How can a binder cover exposed leucines while satisfying the charged and polar groups around them? That is the problem on this face of a TusA-related sulfurtransferase from Eubacteriales, where a helix mixes hydrophobic side chains with glutamate, arginine and glutamine, and a neighboring strand offers backbone hydrogen bonds.

Target sequence: MKKHVDARGLSCPEPVLLTRQVLQDQVIQEITVLVDNKVAVENITRIAENSNCQVKVTKQDSDFMLTLIKIK

Starting nanobody: EVQLVESGGGLVQAGGSLRLSCAASGFTFSVKYMGWYRQAPGKQRVVVASILNPGETYYPDSVKGRFTISRDNAKNTVYLQMNSLKPEDTAVYYCAKLDYPGYRVKHHWGQGTQVTVSS

Co-folded model of the target and the binder:
């Protein structure tokens, strides 16, 4: 199952914590998170790698879209 | 309707302790992301503790080791134990539920409880 979350405008550390919470949902295999700063990108990438996820970052103007796919 | 009611605030001397409570209703309590936030006069509201399902927690460095978030799903209540309090901890403390029903993320806030730490 796939979940898309718009986390732009949230204060640090909320984008990272929200992503971590969504990753704990066993039925969700793919998460797309939209953020507006590089700190959030770096931190979400770190938790994705530590959570056995593949991560892809796409820049959209001044925003960033992260796609996280759980491995198995 | 989501309702969050904070209690347990008050005046305490530096080095003291307080325990805040957040009574929750109007949603399935055990499901999602909840947190404690604080707002000092003239400053933005910032997170001081978060608890995620099933029980993972987060604290910023400013309170790590002094503050502990916990929850009791049977009582629909989230707690914040605050130890070794400092005057810098003086603020209105808010409980919040973070919700994302569609794409948009939404905070549901309580009314706040004042914590004042005197030197």

Numbering runs sequentially along each chain and follows no antibody scheme. All structures and outcomes here come from computation, with nothing measured experimentally. Each mutant is made from the incumbent, the best design so far, and is compared with it.

## L52H

Q: What does L52H do in the binder's CDR2 loop?

A: Computed binding goes down, and the starting design remains the incumbent. The leucine rests against R20 and Q21 on the target helix. Histidine is flatter and more polar and may fit there less well, but this mutant cannot be placed reliably, so its contacts are unknown.

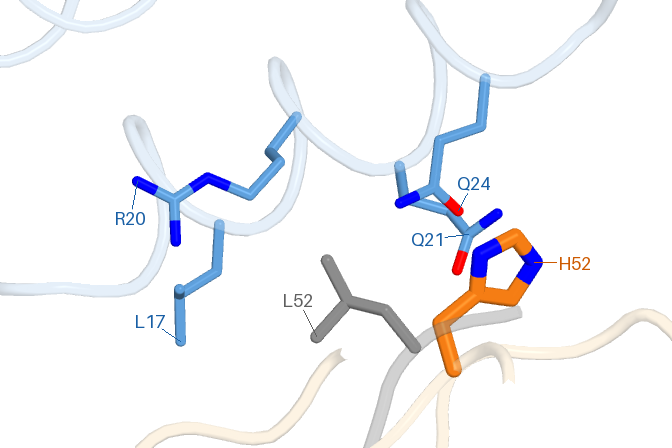
L52H is overlaid on the incumbent's pose near target L17, R20 and Q21, with the old side chain gray, the new one orange and target residues blue. Each close-up shows one of several predicted models, with close polar atoms joined by dashes; some don't hold up in repeat predictions, and the text doesn't count them.

## Y100G

Q: How does the binder fare with Y100G in CDR3?

A: It ranks lower, so tyrosine stays. Binder Y100 lies against target K3, L18 and V22, with a backbone hydrogen bond to K3. The mutant has no dependable pose, plausibly because glycine removes the ring covering those hydrophobic residues and loosens the loop.

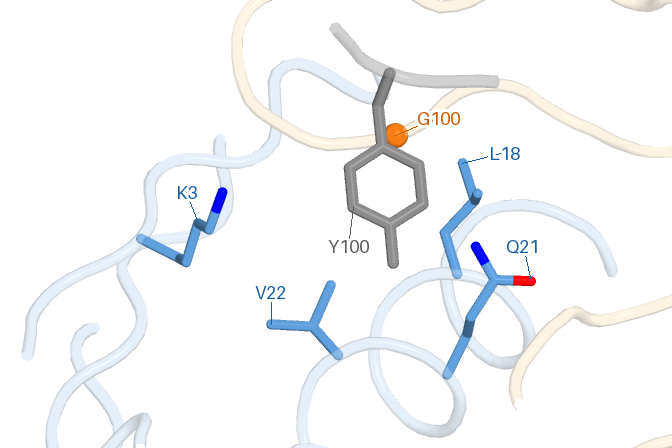
Y100G is shown with target K3, L18, Q21 and V22.

## S50Y and L52S

Q: What comes of pairing S50Y with L52S in CDR2?

A: The pair is computed to be unfavorable and is dropped. Binder S50 only grazes target L17, while L52 leans on target R20 and Q21. Added bulk at one position or lost packing at the other could be responsible, but the mutant's placement is uncertain and the swaps are not separated.

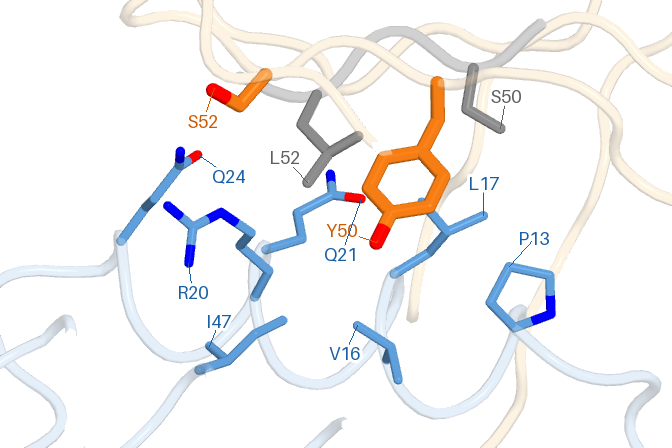
S50Y and L52S appear near target P13, L17, R20 and Q21.

## Y33W

Q: What is the effect of Y33W in CDR1?

A: The swap is predicted to be harmful and is not kept. Tyrosine covers target L17 and L18, the hydrophobic middle of the helix. Tryptophan is also aromatic, so shape may matter here, although no trustworthy pose is available to check this.

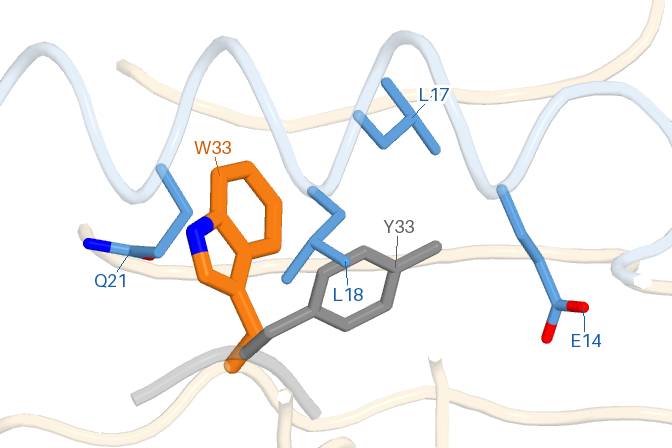
Y33W is laid onto the incumbent's pose beside target E14, L17, L18 and Q21.

## Y33D and Y103T

Q: Where does a mutant with Y33D in CDR1 and Y103T in CDR3 rank?

A: It ranks lower, leaving the incumbent in place. Binder Y33 covers the target's helical leucines, and Y103 lies along target H4 and D6, pairing backbones with D6. The new contacts are unresolved. A charge beside leucines and a smaller side chain along the strand could each be costly.

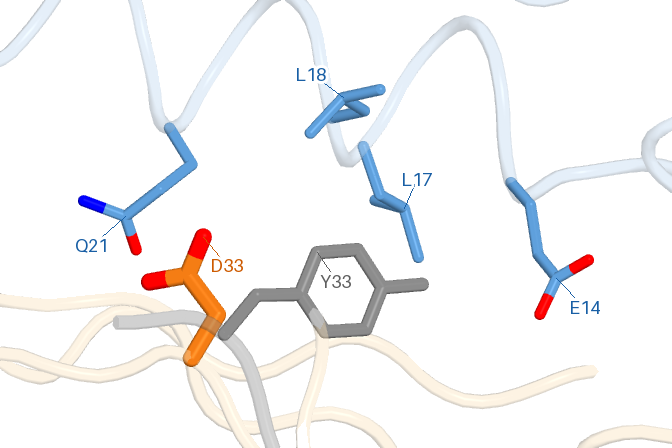
Y33D is superimposed on the incumbent's pose near target E14, L17, L18 and Q21.

## N53S and P101S

Q: What happens with N53S in CDR2 and P101S in CDR3?

A: Computed binding goes up, and this mutant becomes the incumbent. Binder S53 keeps the backbone hydrogen bond that asparagine makes to target Q21. Binder S101 forms a backbone hydrogen bond to target K3, which proline hardly reaches. Elsewhere, binder V47 and L52 gain packing on target E14 and L17 respectively, while binder Y100 stops packing against target K3. Releasing proline's backbone constraint may help, but neither swap can be credited alone.

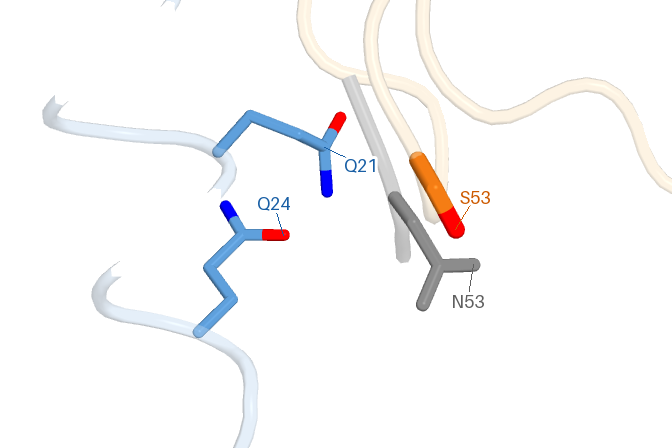
N53S is shown beside target Q21 and Q24.

## L52I

Q: How does L52I in CDR2 compare with the incumbent?

A: It ranks far lower, and leucine is retained. Leucine touches target L17 and Q21, whereas isoleucine reaches only L17. Binder S53 loses its backbone bond to target Q21, and binder Y33 loses target L18. New hydrogen bonds from binder Y33 and Y103 to target Q21 and H4 evidently do not compensate. Branching closer to the backbone may shift how the loop sits.

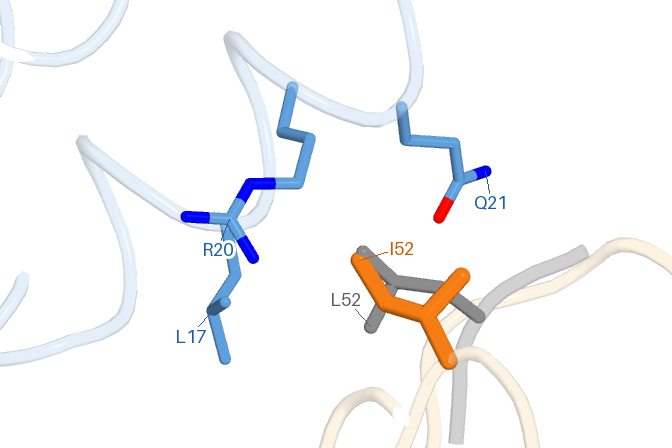
L52I is drawn with target L17, R20 and Q21.

## S50A and S101A

Q: What follows from S50A in CDR2 together with S101A in CDR3?

A: Computed binding goes down, so both serines stay. Binder position 50 skims target L17 either way, but A101 lacks the backbone bond to target K3. Binder K32 and S53 lose contacts with target Q21, and binder Y33 with target L18, though binder L52 gains target R20. The missing K3 bond is one plausible contributor.

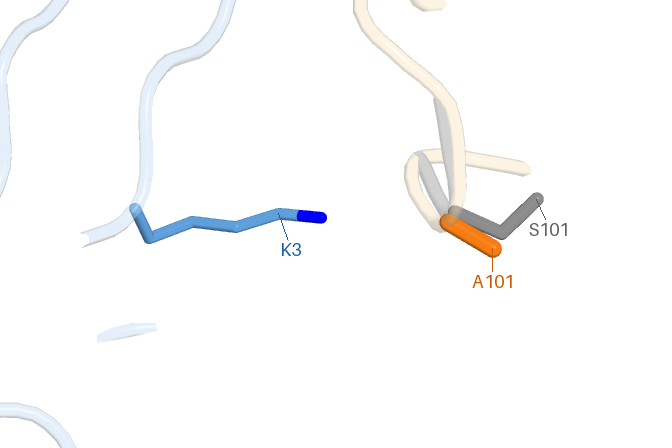
S101A is shown next to target K3.

## Y58K and Y103L

Q: What do Y58K in CDR2 and Y103L in CDR3 do together?

A: They are computed to be strongly unfavorable and are discarded. Binder Y58 covers target P13 and L17, while Y103 runs along target H4, V5 and D6. No reliable arrangement emerges for the mutant. Lysine may suit the nonpolar patch poorly, and leucine lacks a flat ring to lay along the strand.

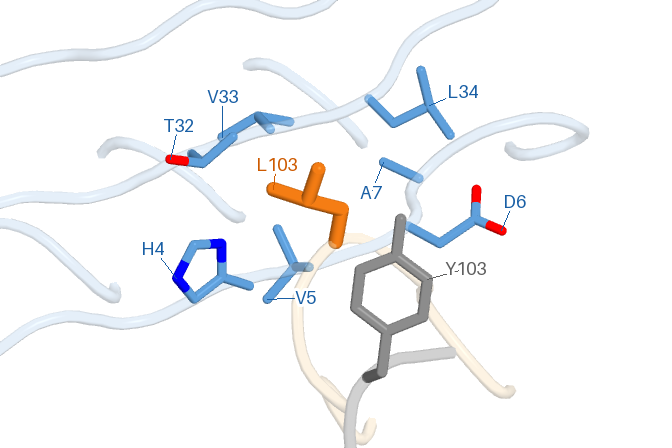
Y103L is overlaid on the incumbent's pose near target H4, V5, D6 and L34.

## L52Y

Q: How does the design respond to L52Y in CDR2?

A: Computed binding drops sharply, and the incumbent stands. Leucine fits against target L17 and Q21, but the tyrosine mutant has no convincing pose. Together with histidine and isoleucine, this suggests a space suited to leucine's particular shape.

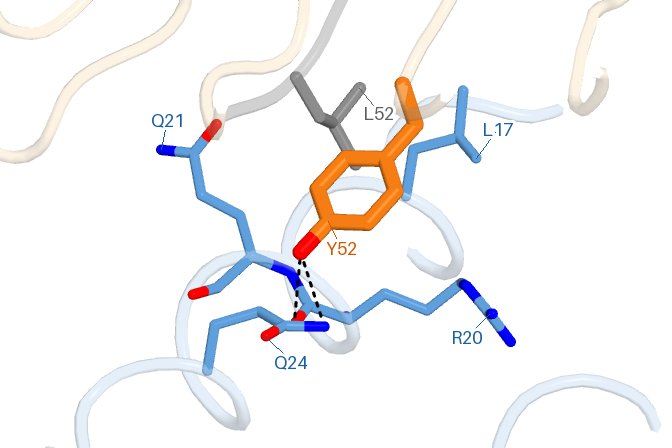
L52Y appears with target L17, R20, Q21 and Q24.

## Y33L and S101E

Q: What is the result of Y33L in CDR1 with S101E in CDR3?

A: The mutant ranks lower and is set aside. Binder L33 still covers target L17 and L18, but E101 makes no lasting contact. Backbone bonds to target K3 disappear at binder positions 100 and 101. Binder S53 also loses its bond to target Q21, and binder V47 its contact with target E14, while binder R104 gains target D6. The lost bonds may explain the decline, with either swap responsible.

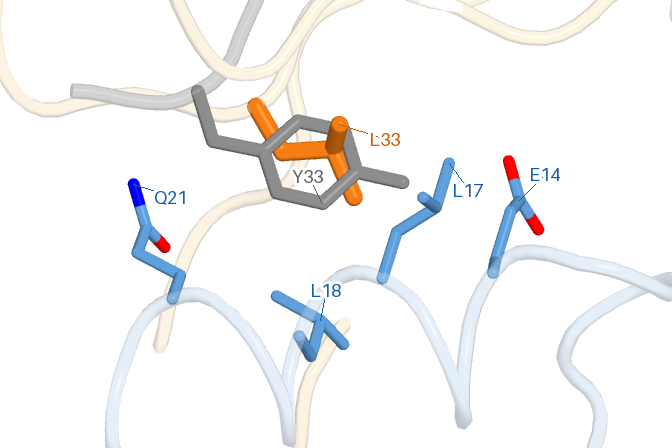
Y33L is drawn beside target E14, L17, L18 and Q21.

## R104Y

Q: What does R104Y do in CDR3?

A: It is predicted to be very harmful, so arginine stays. Binder R104 sits near target R8, and removing one of two like charges might seem useful. Yet the mutant cannot be positioned with confidence, and the known contacts do not explain the result.

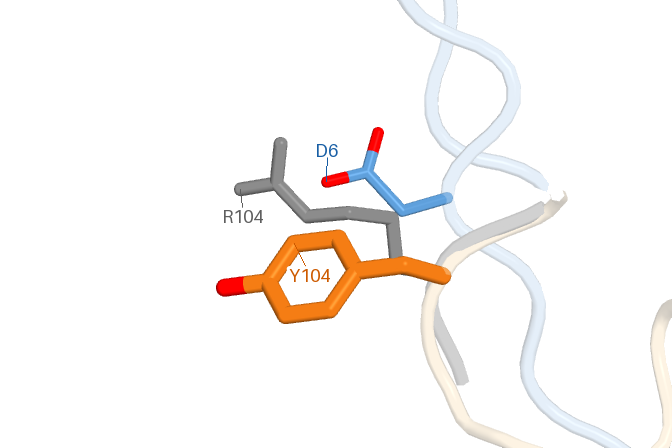
R104Y is shown near target D6.

## Y58F

Q: Where does Y58F in CDR2 leave the design?

A: The swap is predicted to be harmless, ranking about level, and the incumbent keeps its tyrosine. Phenylalanine covers the same target residues, P13 and L17, which suggests that the ring does the work and the hydroxyl adds little.

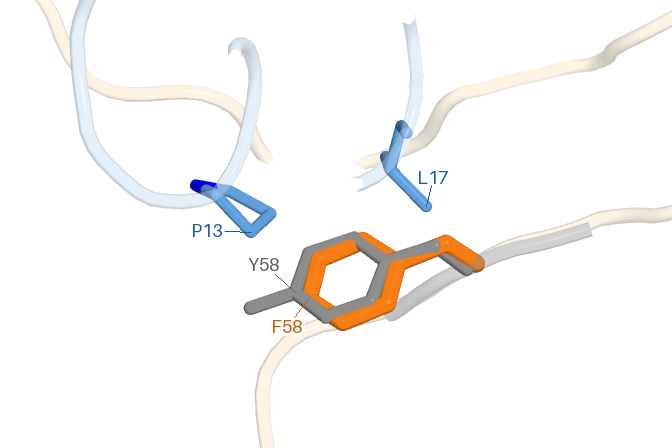
Y58F appears against target P13 and L17.

## K32S

Q: What happens with K32S in CDR1?

A: The swap is computed to be favorable and joins the incumbent. Lysine rests on target Q21, which serine only brushes. Meanwhile, binder V105 gains packing against target V5 and D6, and binder V47 loses target E14. The benefit may be indirect, with a shorter side chain letting CDR3 settle against the strand.

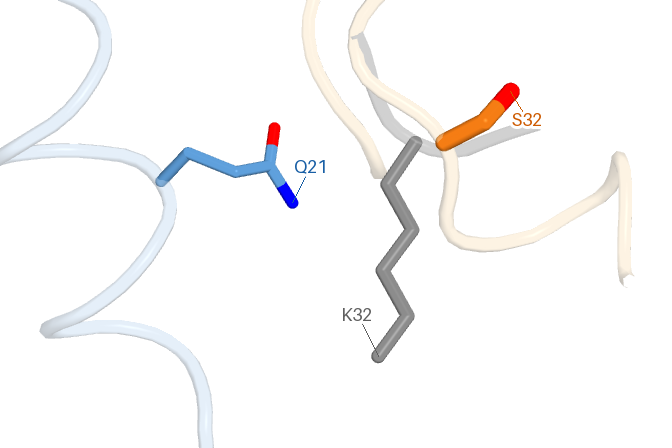
K32S is drawn next to target Q21.

## Y33G

Q: How does Y33G in CDR1 fare?

A: Computed binding falls steeply, and tyrosine is kept. Its side chain spans target L17, L18 and Q21, whereas glycine offers only a backbone hydrogen bond to Q21. Binder L52 gains contact with target R20, but that seems a poor substitute for covering the leucines.

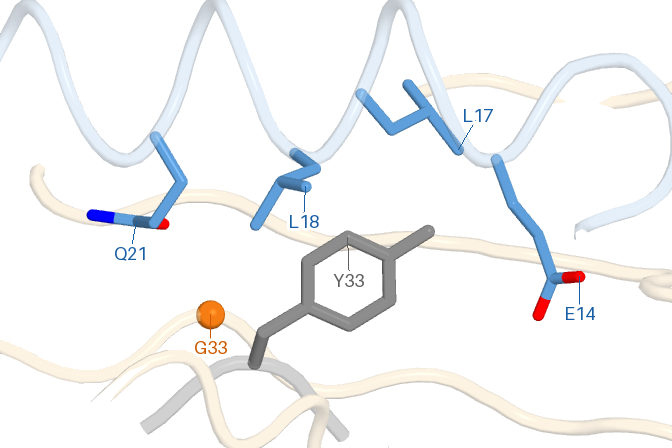
Y33G is shown with target E14, L17, L18 and Q21.

## Y100A

Q: What is the effect of Y100A in CDR3?

A: This mutant ranks far lower and goes no further. The tyrosine contacts target L18, Q21 and V22 and has a backbone bond to target K3. The mutant's pose is uncertain. Since alanine and glycine both lose ground, the missing ring is a likelier cause than glycine's flexibility alone.

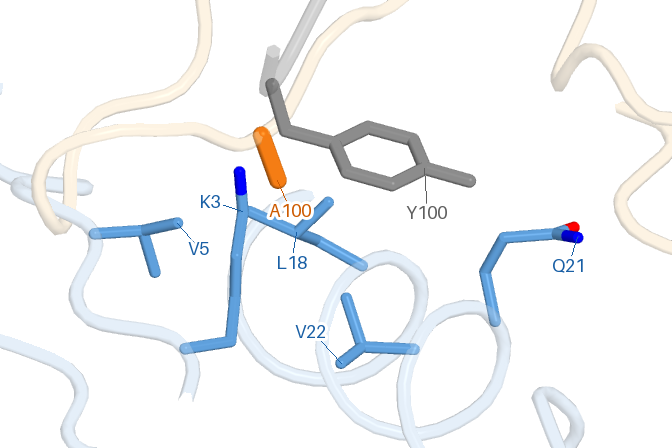
Y100A is laid onto the incumbent's pose near target K3, L18, Q21 and V22.

## P54E

Q: What comes of P54E in CDR2?

A: It is predicted to be helpful and is carried into the incumbent. Glutamate lies against target Q24, which proline scarcely meets. Target Q21 also gains a backbone hydrogen bond with binder V31 and hydrogen bonds with binder S53 and Y100. Longer reach, a freer backbone or both may let the loops close around this glutamine.

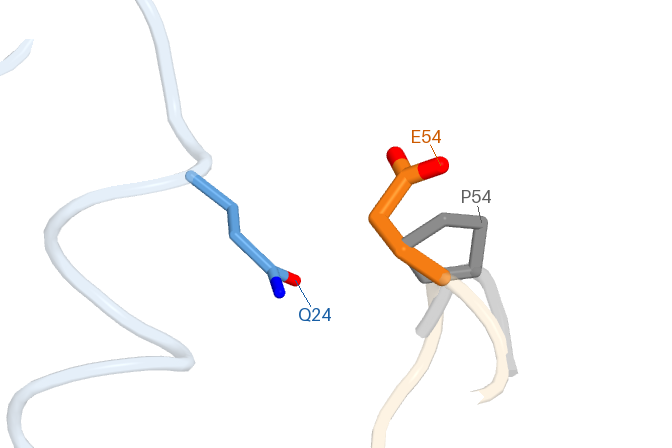
P54E appears beside target Q24.

## L52I and H107Y

Q: How do L52I in CDR2 and H107Y in CDR3 perform together?

A: Computed binding goes down markedly, so neither is adopted. Binder I52 touches target L17, R20 and Q21, where leucine now touches only Q21. Binder Y107 keeps a hydrogen bond to target E14 and adds packing on target L10 and E14. Binder E56 gains target L17, but binder L98 trades target L18 for E14, and binder V47 loses target P13. Added contacts need not mean a better fit. L52I is already strongly unfavorable alone in an earlier incumbent, so the effect of H107Y remains unknown.

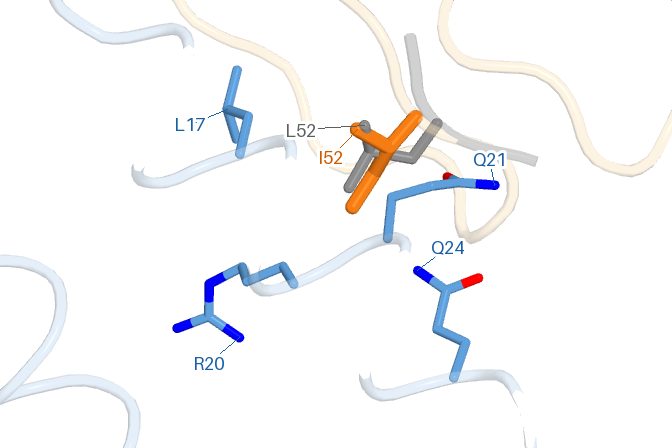
L52I is drawn with target L17, R20, Q21 and Q24.

## What the target wants

The best design carries K32S, N53S, P54E and P101S. It ranks far higher than the start, and its interface is predicted with confidence.

Final sequence: EVQLVESGGGLVQAGGSLRLSCAASGFTFSVSYMGWYRQAPGKQRVVVASILSEGETYYPDSVKGRFTISRDNAKNTVYLQMNSLKPEDTAVYYCAKLDYSGYRVKHHWGQGTQVTVSS

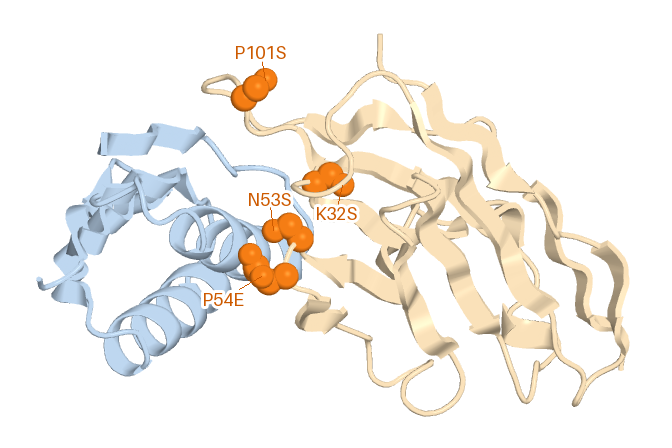
The whole final complex shows the target in pale blue and the binder in pale orange, with side chains that differ from the start as orange spheres.

The predictions favor aromatic cover for the target helix: binder Y33 over target L17 and L18, binder Y100 over target L18 and V22, and tyrosine or phenylalanine at binder position 58 over target P13 and L17. Leucine is preferred at binder position 52. Binder Y103 and V105 line the target strand and pair backbones with its D6, although Y103 is only ever changed alongside another residue.

Around this core, the modelled interface supplies polar partners. Binder V31, S53 and Y100 hydrogen-bond to target Q21, binder Y100 and S101 to target K3, and binder Y37 and H107 to target E14. Binder E56 forms a salt bridge with target R20. The favored binder has serine at 32, glutamate at 54, and serines at 53 and 101 taken together.

The predictions argue against stripping the rings from binder positions 33 and 100, enlarging 33 to tryptophan, exchanging R104 for tyrosine, or replacing L52, even with a side chain as similar as isoleucine.